Student: The target is thioredoxin from Sinobacterium caligoides: MQESLPAYQKDLAVILEHIDRRDSFVLNIVADWCTDCTERQAPLMAGFVERLNDESILTVQLLAQHEKNEYLSPEHCSFVAKLGGHGFPRTVAFINGIADSESYVEVVEEHTMKKLADKFIQKLRAN

The starting nanobody, numbered sequentially, is: QVQLQESGGGLVQAGGSLRLSCAVSGITFSSSIFYWYRQAPGKQRELVAIIYPKGRTRYADSAKGRFTISRDNTKNTVYLQMDNLKPEDTAVYYCNALIKFERYWGQGTQVTVSS

Backbone model:
Amino acid sequence: MQESLPAYQKDLAVILEHIDRRDSFVLNIVADWCTDCTERQAPLMAGFVERLNDESILTVQLLAQHEKNEYLSPEHCSFVAKLGGHGFPRTVAFINGIADSESYVEVVEEHTMKKLADKFIQKLRAN
Amino acid sequence: QVQLQESGGGLVQAGGSLRLSCAVSGITFSSSIFYWYRQAPGKQRELVAIIYPKGRTRYADSAKGRFTISRDNTKNTVYLQMDNLKPEDTAVYYCNALIKFERYWGQGTQVTVSS
Repeated sequence: MQESLPAYQKDLAVILEHIDRRDSFVLNIVADWCTDCTERQAPLMAGFVERLNDESILTVQLLAQHEKNEYLSPEHCSFVAKLGGHGFPRTVAFINGIADSESYVEVVEEHTMKKLADKFIQKLRAN
Repeated sequence: QVQLQESGGGLVQAGGSLRLSCAVSGITFSSSIFYWYRQAPGKQRELVAIIYPKGRTRYADSAKGRFTISRDNTKNTVYLQMDNLKPEDTAVYYCNALIKFERYWGQGTQVTVSS
């Protein structure tokens, strides 16, 4: 069965374009083998994305690994390493094309996801 | 110098098939991500398919089940097999590569699907 690209999940090439344009956005990094990503966070992602989109904040997800410890490409490996490396799911804001120094690992509960969205709204609204 | 050259486009009747090829030179082919995009008249360029270095593929909803991206590392060539073609598949099809965080584009090949 061929896999389709989910609506909020984008390829690395799209994300690199946003960075090159100096866009501000929220990036969520996941792995298919990661149950915190696939079972805990995934059911909450549509609401998280919608809350940020309602504030005109672009929110996108990158799949980094299909199998444990195997990045989709060398570029995925290098990109994720610059954002903190192993640790999924990871969520980070980009402000004018530059990754914020803080990223959030293993935010997978409804309450904490809502607080995280509010934090990004405040952070990106100030820029 | 990195070069991507598409071929295999043409005129085909609805329901027919075409196989596009993208010959790649000037890079380390086996570690690169390859894409097919298309652009219909008056529309924005859209992603059709992706193939990663280890062979995993991803497809746009419009291509799923009808198109198959593949790669041949011995021939440094990427393919797009297009089956059950529809008039709405009419577009210029572009091969694209992401190599060391830089994007490289071919010149495109026209696919025209008649009713």

Tutor: All structures and binding effects here are computed predictions, not measurements.

Student: What do the binder replacements Leu98Asp and Phe101Leu do in CDR3?

Tutor: The variant is predicted to bind far worse. Leu98 originally rests against target Leu12 and Leu16, and Phe101 against Leu16, Glu75, Ser78 and Phe79. No reliable placement emerges afterward, but a charge and a smaller side chain plausibly suit this largely hydrophobic patch poorly.

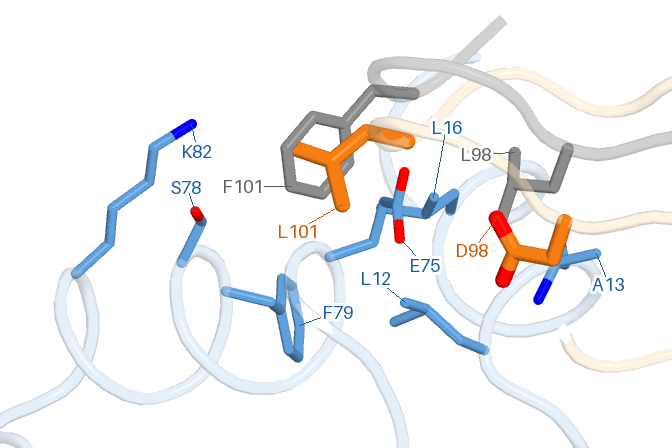
Leu98Asp and Phe101Leu near target Leu16 and Phe79, with old side chains gray, new ones orange and target residues blue. These views use one predicted model apiece and draw its polar contacts as dashes; the text follows the consensus of the predictions, so the two can differ.

Student: What about Tyr35Phe in CDR1 with Lys54Leu in CDR2?

Tutor: Expect a much weaker binder, with no dependable pose. Phenylalanine lacks the hydroxyl that hydrogen-bonds to target Asp11, and leucine cannot reproduce lysine's salt bridge with target Glu70. Either loss could matter.

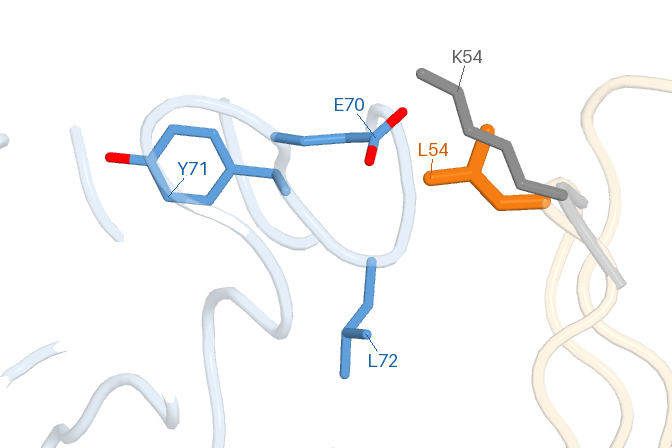
Lys54Leu, overlaid on the earlier pose, near target Glu70.

Student: And Arg56Tyr in CDR2 with Ile99Leu in CDR3?

Tutor: This is predicted to bind better and becomes the working design. Arg56 forms salt bridges with target Glu3 and Asp32 and contacts His66. Tyrosine hydrogen-bonds to Asp32 and lies against Leu63, His66 and Leu72, although binder Lys54 loses its salt bridge. Position 99 only grazes target Glu75 either way, so the ring's broader packing is the likelier cause, though it is not isolated.

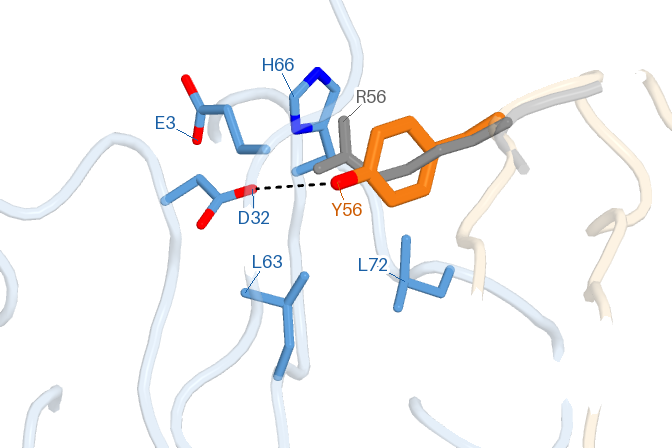
Arg56Tyr among target Asp32, Leu63, His66 and Leu72.

Student: How does Tyr35Phe fare with Tyr52Trp in CDR2?

Tutor: It is predicted to bind much more weakly, and its placement is uncertain. Both tyrosines hydrogen-bond to target Asp11, and both hydroxyls disappear. Tryptophan may also be too bulky where Tyr52 meets target Leu72 and His76.

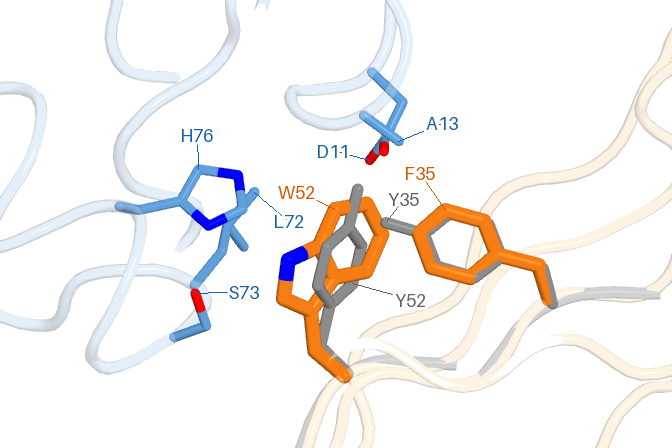
Tyr35Phe and Tyr52Trp, overlaid on the earlier pose, near target Asp11 and His76.

Student: The next step pairs Arg58Ser in CDR2 with Lys100Asp in CDR3.

Tutor: Predicted binding is about the same, so neither is kept. Serine gives up arginine's hydrogen bond to target Gln9 and most contact with Leu5. Asp100 brings a like charge near target Glu75, but their hydrogen bond survives; it involves the backbone, which may explain the tolerance.

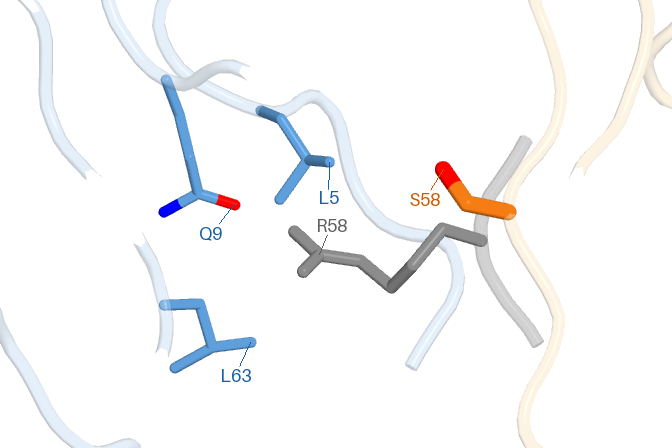
Arg58Ser beside target Leu5 and Gln9.

Student: What happens with Tyr52Ile and Pro53Phe?

Tutor: The pair is predicted to bind far worse. Isoleucine cannot supply the hydrogen bond to target Asp11, and replacing the proline beside target Ser73 may reshape CDR2. Without a trustworthy pose, both explanations remain inferences.

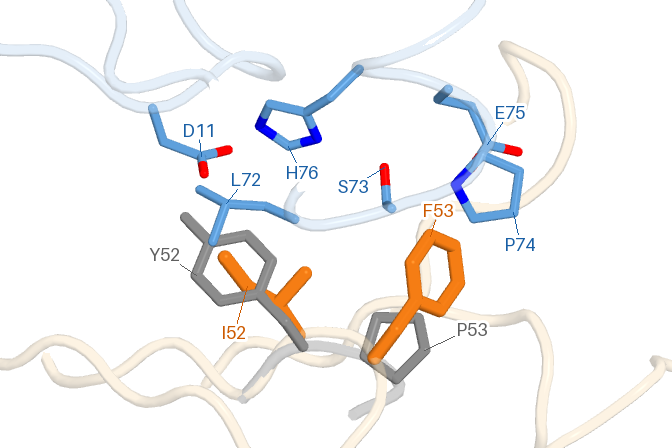
Tyr52Ile and Pro53Phe, overlaid on the earlier pose, near target Asp11 and Ser73.

Student: And Ser31Asp in CDR1 with Tyr52Phe?

Tutor: This is expected to be a far weaker binder, with no settled placement. Phenylalanine keeps the ring but cannot hydrogen-bond to target Asp11. Meanwhile, Ser31 skims target Pro74 and Glu75, where aspartate might be repelled, so the hydroxyl cannot take all the blame.

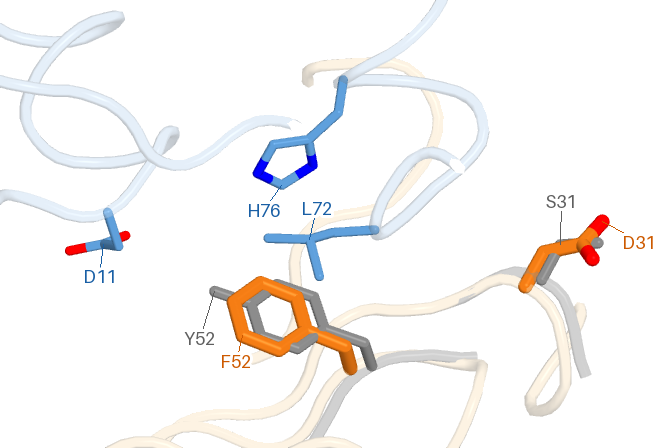
Ser31Asp and Tyr52Phe with target Asp11, Leu72 and His76.

Student: What do Phe101Arg and Arg103Ser do in CDR3?

Tutor: Together they are predicted to make binding much worse. Arg101 still touches target Leu16, but loses phenylalanine's packing on Glu75 and Ser78 and puts positive charge near Lys82. Ser103 gives up contact with target Ala13 and the salt bridge to Glu17. Binder Lys54 regains its salt bridge, apparently without compensating.

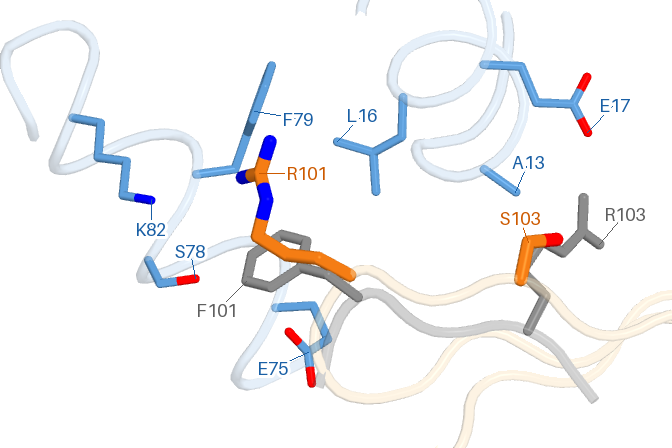
Phe101Arg and Arg103Ser near target Leu16, Glu17 and Lys82.

Student: How about Tyr35Phe with Tyr59Ser in CDR2?

Tutor: That variant is predicted to bind far more weakly. Phe35 still touches target Asp11 but loses the hydrogen bond and the contact with Ala13. Ser59 stays against target Gln2 and gains hydrogen bonds to it and to Glu3's backbone. The visible losses thus point toward position 35, without proving it responsible.

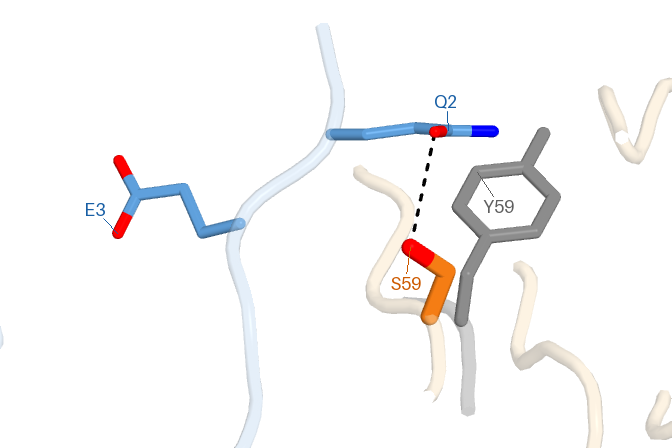
Tyr59Ser beside target Gln2 and Glu3.

Student: What comes of Lys100Leu and Phe101Trp?

Tutor: A much weaker binder is expected, and the contacts do not explain why. The backbone hydrogen bond to target Glu75 persists, while tryptophan keeps phenylalanine's partners and adds target Phe79. More contact need not mean a better fit.

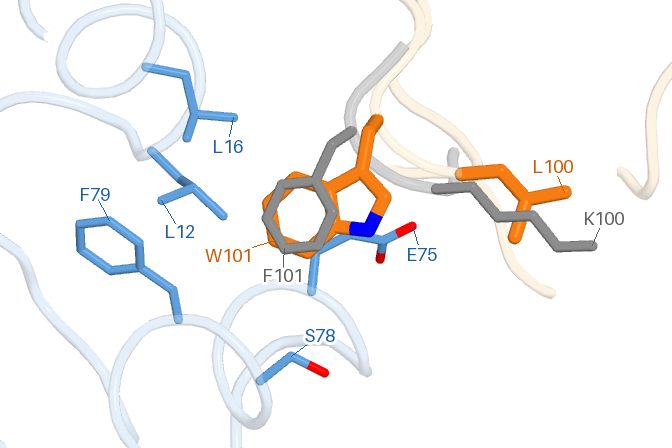
Lys100Leu and Phe101Trp near target Leu16, Glu75 and Phe79.

Student: And Ile50Tyr with Tyr52Leu, both in CDR2?

Tutor: Predicted binding is far worse, with no convincing pose. Both original residues meet target Asp11. Leucine removes a hydrogen bond there, while the larger Tyr50 may crowd the site.

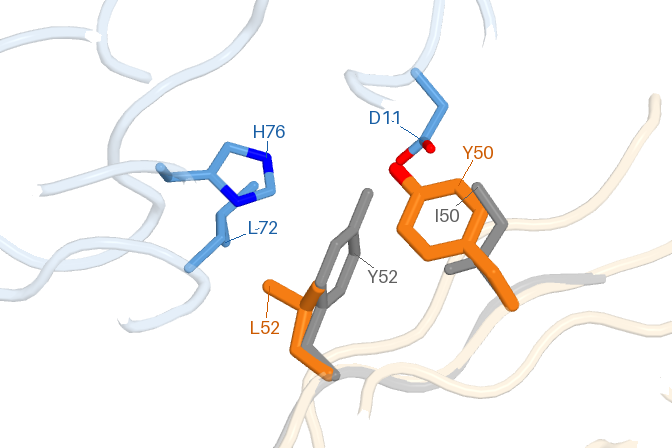
Ile50Tyr and Tyr52Leu, overlaid on the earlier pose, near target Asp11.

Student: What about Tyr52Met and Lys54Glu?

Tutor: This design is predicted to bind much more weakly and cannot be placed reliably. Methionine offers neither a hydroxyl for target Asp11 nor a ring for Leu72 and His76. Lys54 only brushes target Glu70 in the working design, but glutamate there could be repelled.

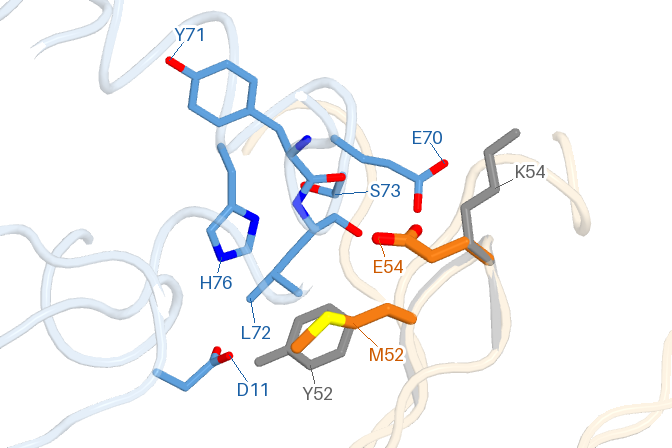
Tyr52Met and Lys54Glu, overlaid on the earlier pose, near target Asp11 and Glu70.

Student: The next step combines Tyr35Pro and Tyr56Val.

Tutor: It is expected to give a far weaker binder, whose pose is unresolved. Proline removes tyrosine's hydrogen bond to target Asp11 and may distort the binder's backbone. Valine cannot hydrogen-bond to target Asp32 and probably covers less of His66 and Leu72.

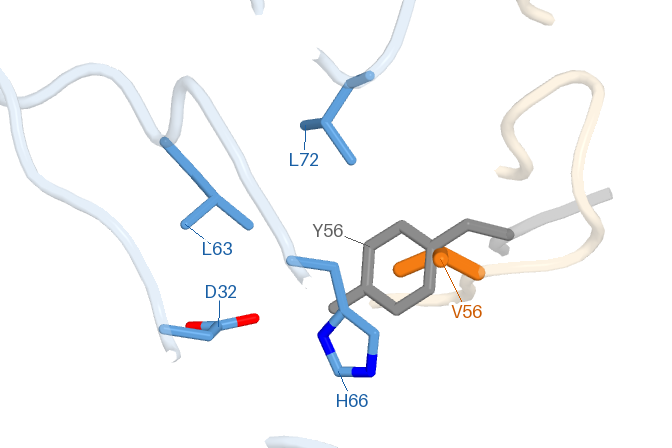
Tyr56Val near target Asp32, His66 and Leu72.

Student: How do Tyr56Asn and Arg103Thr fare?

Tutor: The variant is predicted to bind far worse. Its contacts are uncertain, but asparagine lacks the broad ring that lies on target His66 and Leu72, and neutral threonine cannot form a salt bridge with target Glu17.

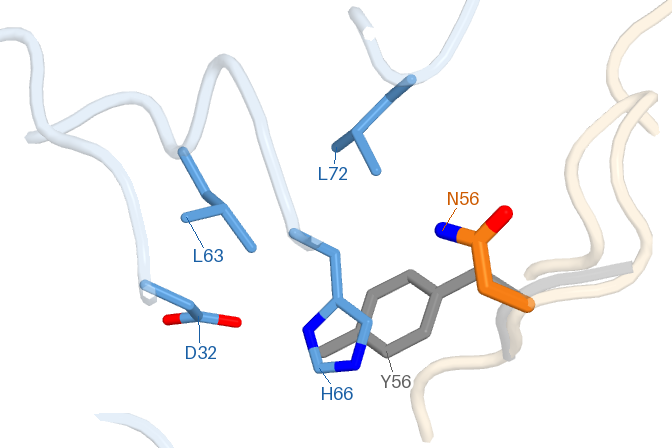
Tyr56Asn, overlaid on the earlier pose, near target His66 and Leu72.

Student: What about Tyr35Leu with Arg58Ser?

Tutor: This is predicted to bind more tightly, and both replacements enter the working design. Leu35 loses the hydrogen bond to target Asp11 and just grazes Ala13. However, the pose shifts, and Ser58 bonds to Asp11 in place of arginine's contacts with target Leu5 and Gln9. Binder Tyr37 gains a hydrogen bond to target Glu17, and binder Arg103 to Ala13's backbone, while binder Tyr52, Tyr56 and Tyr59 lose some packing.

Tyr35 is therefore dispensable in this setting. Since Arg58Ser brings no gain alongside Lys100Asp, its value may depend on its partner: perhaps the smaller Leu35 lets serine reach Asp11.

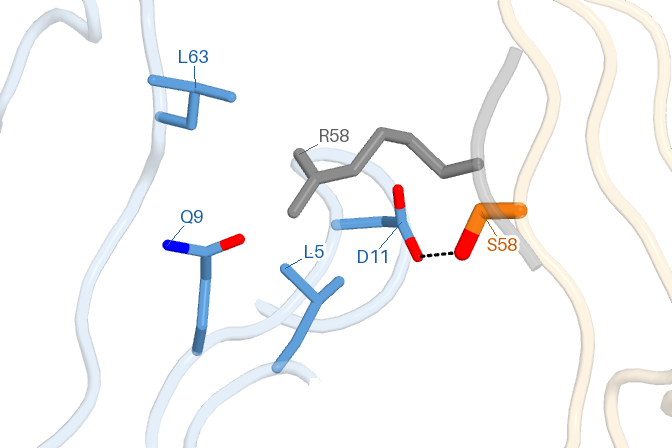
Arg58Ser with target Leu5, Gln9 and Asp11.

Student: And Lys100Asp with Glu102Arg in CDR3?

Tutor: Predicted binding is essentially unchanged, and the working design stays. Asp100 keeps the backbone hydrogen bond to target Glu75 despite their like charges, and binder Phe101 gains a backbone bond there too. Neither residue at 102 steadily contacts the target.

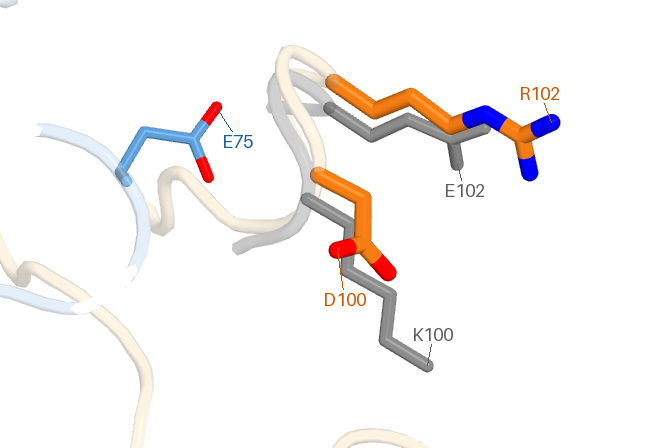
Lys100Asp and Glu102Arg with target Glu75.

Student: What do Phe34Met in CDR1 and Leu99Phe do?

Tutor: The result is expected to be a stronger binder, so both are kept. Position 34 has no lasting target contact before or after, and 99 still only brushes target Glu75. Binder Tyr52 regains its packing on target Leu72, suggesting an indirect adjustment, but the replaced residues' own contacts offer no explanation.

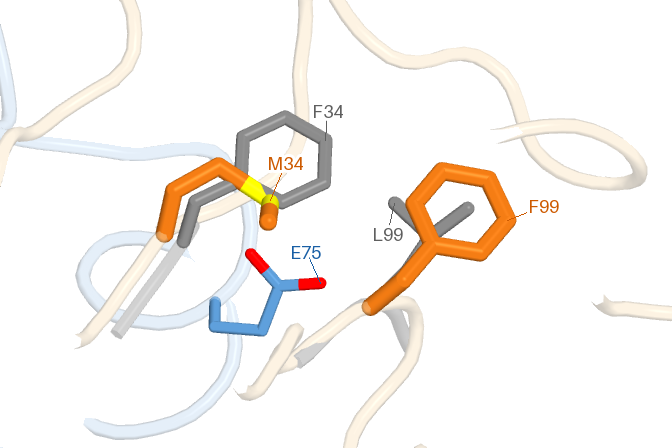
Phe34Met and Leu99Phe with target Glu75.

Student: How about Tyr56Met and Arg103Pro?

Tutor: That design is predicted to bind much more weakly, with no reliable pose. Methionine removes the ring against target His66 and Leu72, while proline eliminates the salt bridge to target Glu17 and may bend CDR3.

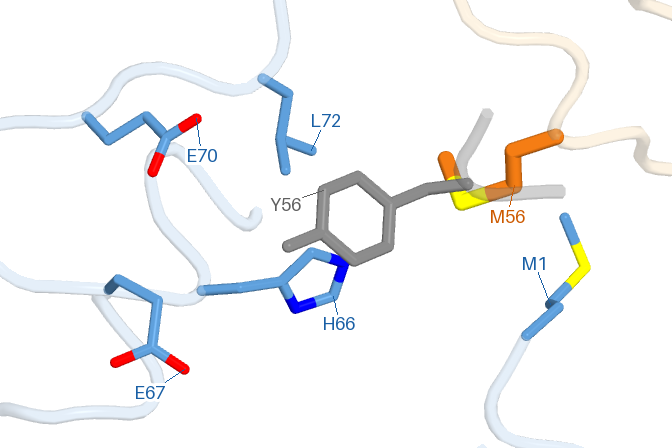
Tyr56Met near target His66 and Leu72.

Student: Which design is best overall?

Tutor: The one carrying Phe34Met, Tyr35Leu, Arg56Tyr, Arg58Ser and Ile99Phe. It is predicted to bind far better than the start, with a confidently modelled interface: QVQLQESGGGLVQAGGSLRLSCAVSGITFSSSIMLWYRQAPGKQRELVAIIYPKGYTSYADSAKGRFTISRDNTKNTVYLQMDNLKPEDTAVYYCNALFKFERYWGQGTQVTVSS

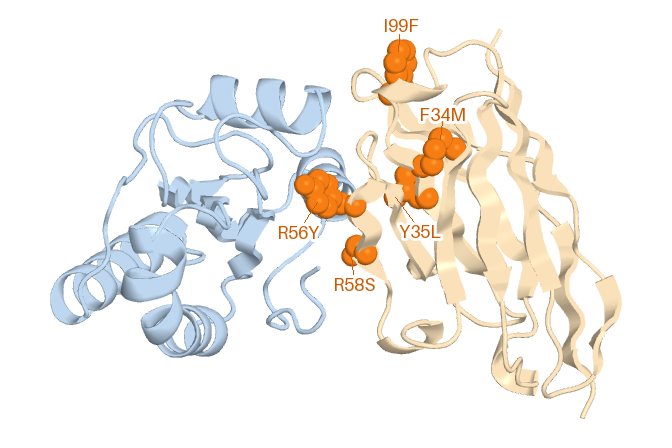
The final complex, with the target pale blue, the binder pale orange and side chains differing from the start as orange spheres.

Student: So what does this target want from a binder?

Tutor: The predictions favor hydrogen-bond donors around target Asp11, here binder Tyr52 and Ser58. They favor tyrosine at binder position 56 against target His66 and Leu72, and hydrophobic Leu98 and Phe101 over the patch around target Leu16. Other acidic residues find partners too: target Glu17 pairs with binder Arg103 and Tyr37, and target Glu70 with binder Lys54. Binder positions 100 and 102 appear more tolerant of charge changes.

They disfavor replacing Tyr52 or Arg103, removing the ring at 56, putting charge at 98 or 101, and resizing Phe101. At 35, phenylalanine appears only in designs predicted to bind worse, whereas leucine is favored alongside Ser58. Because every step pairs replacements, these preferences for single positions remain inferences.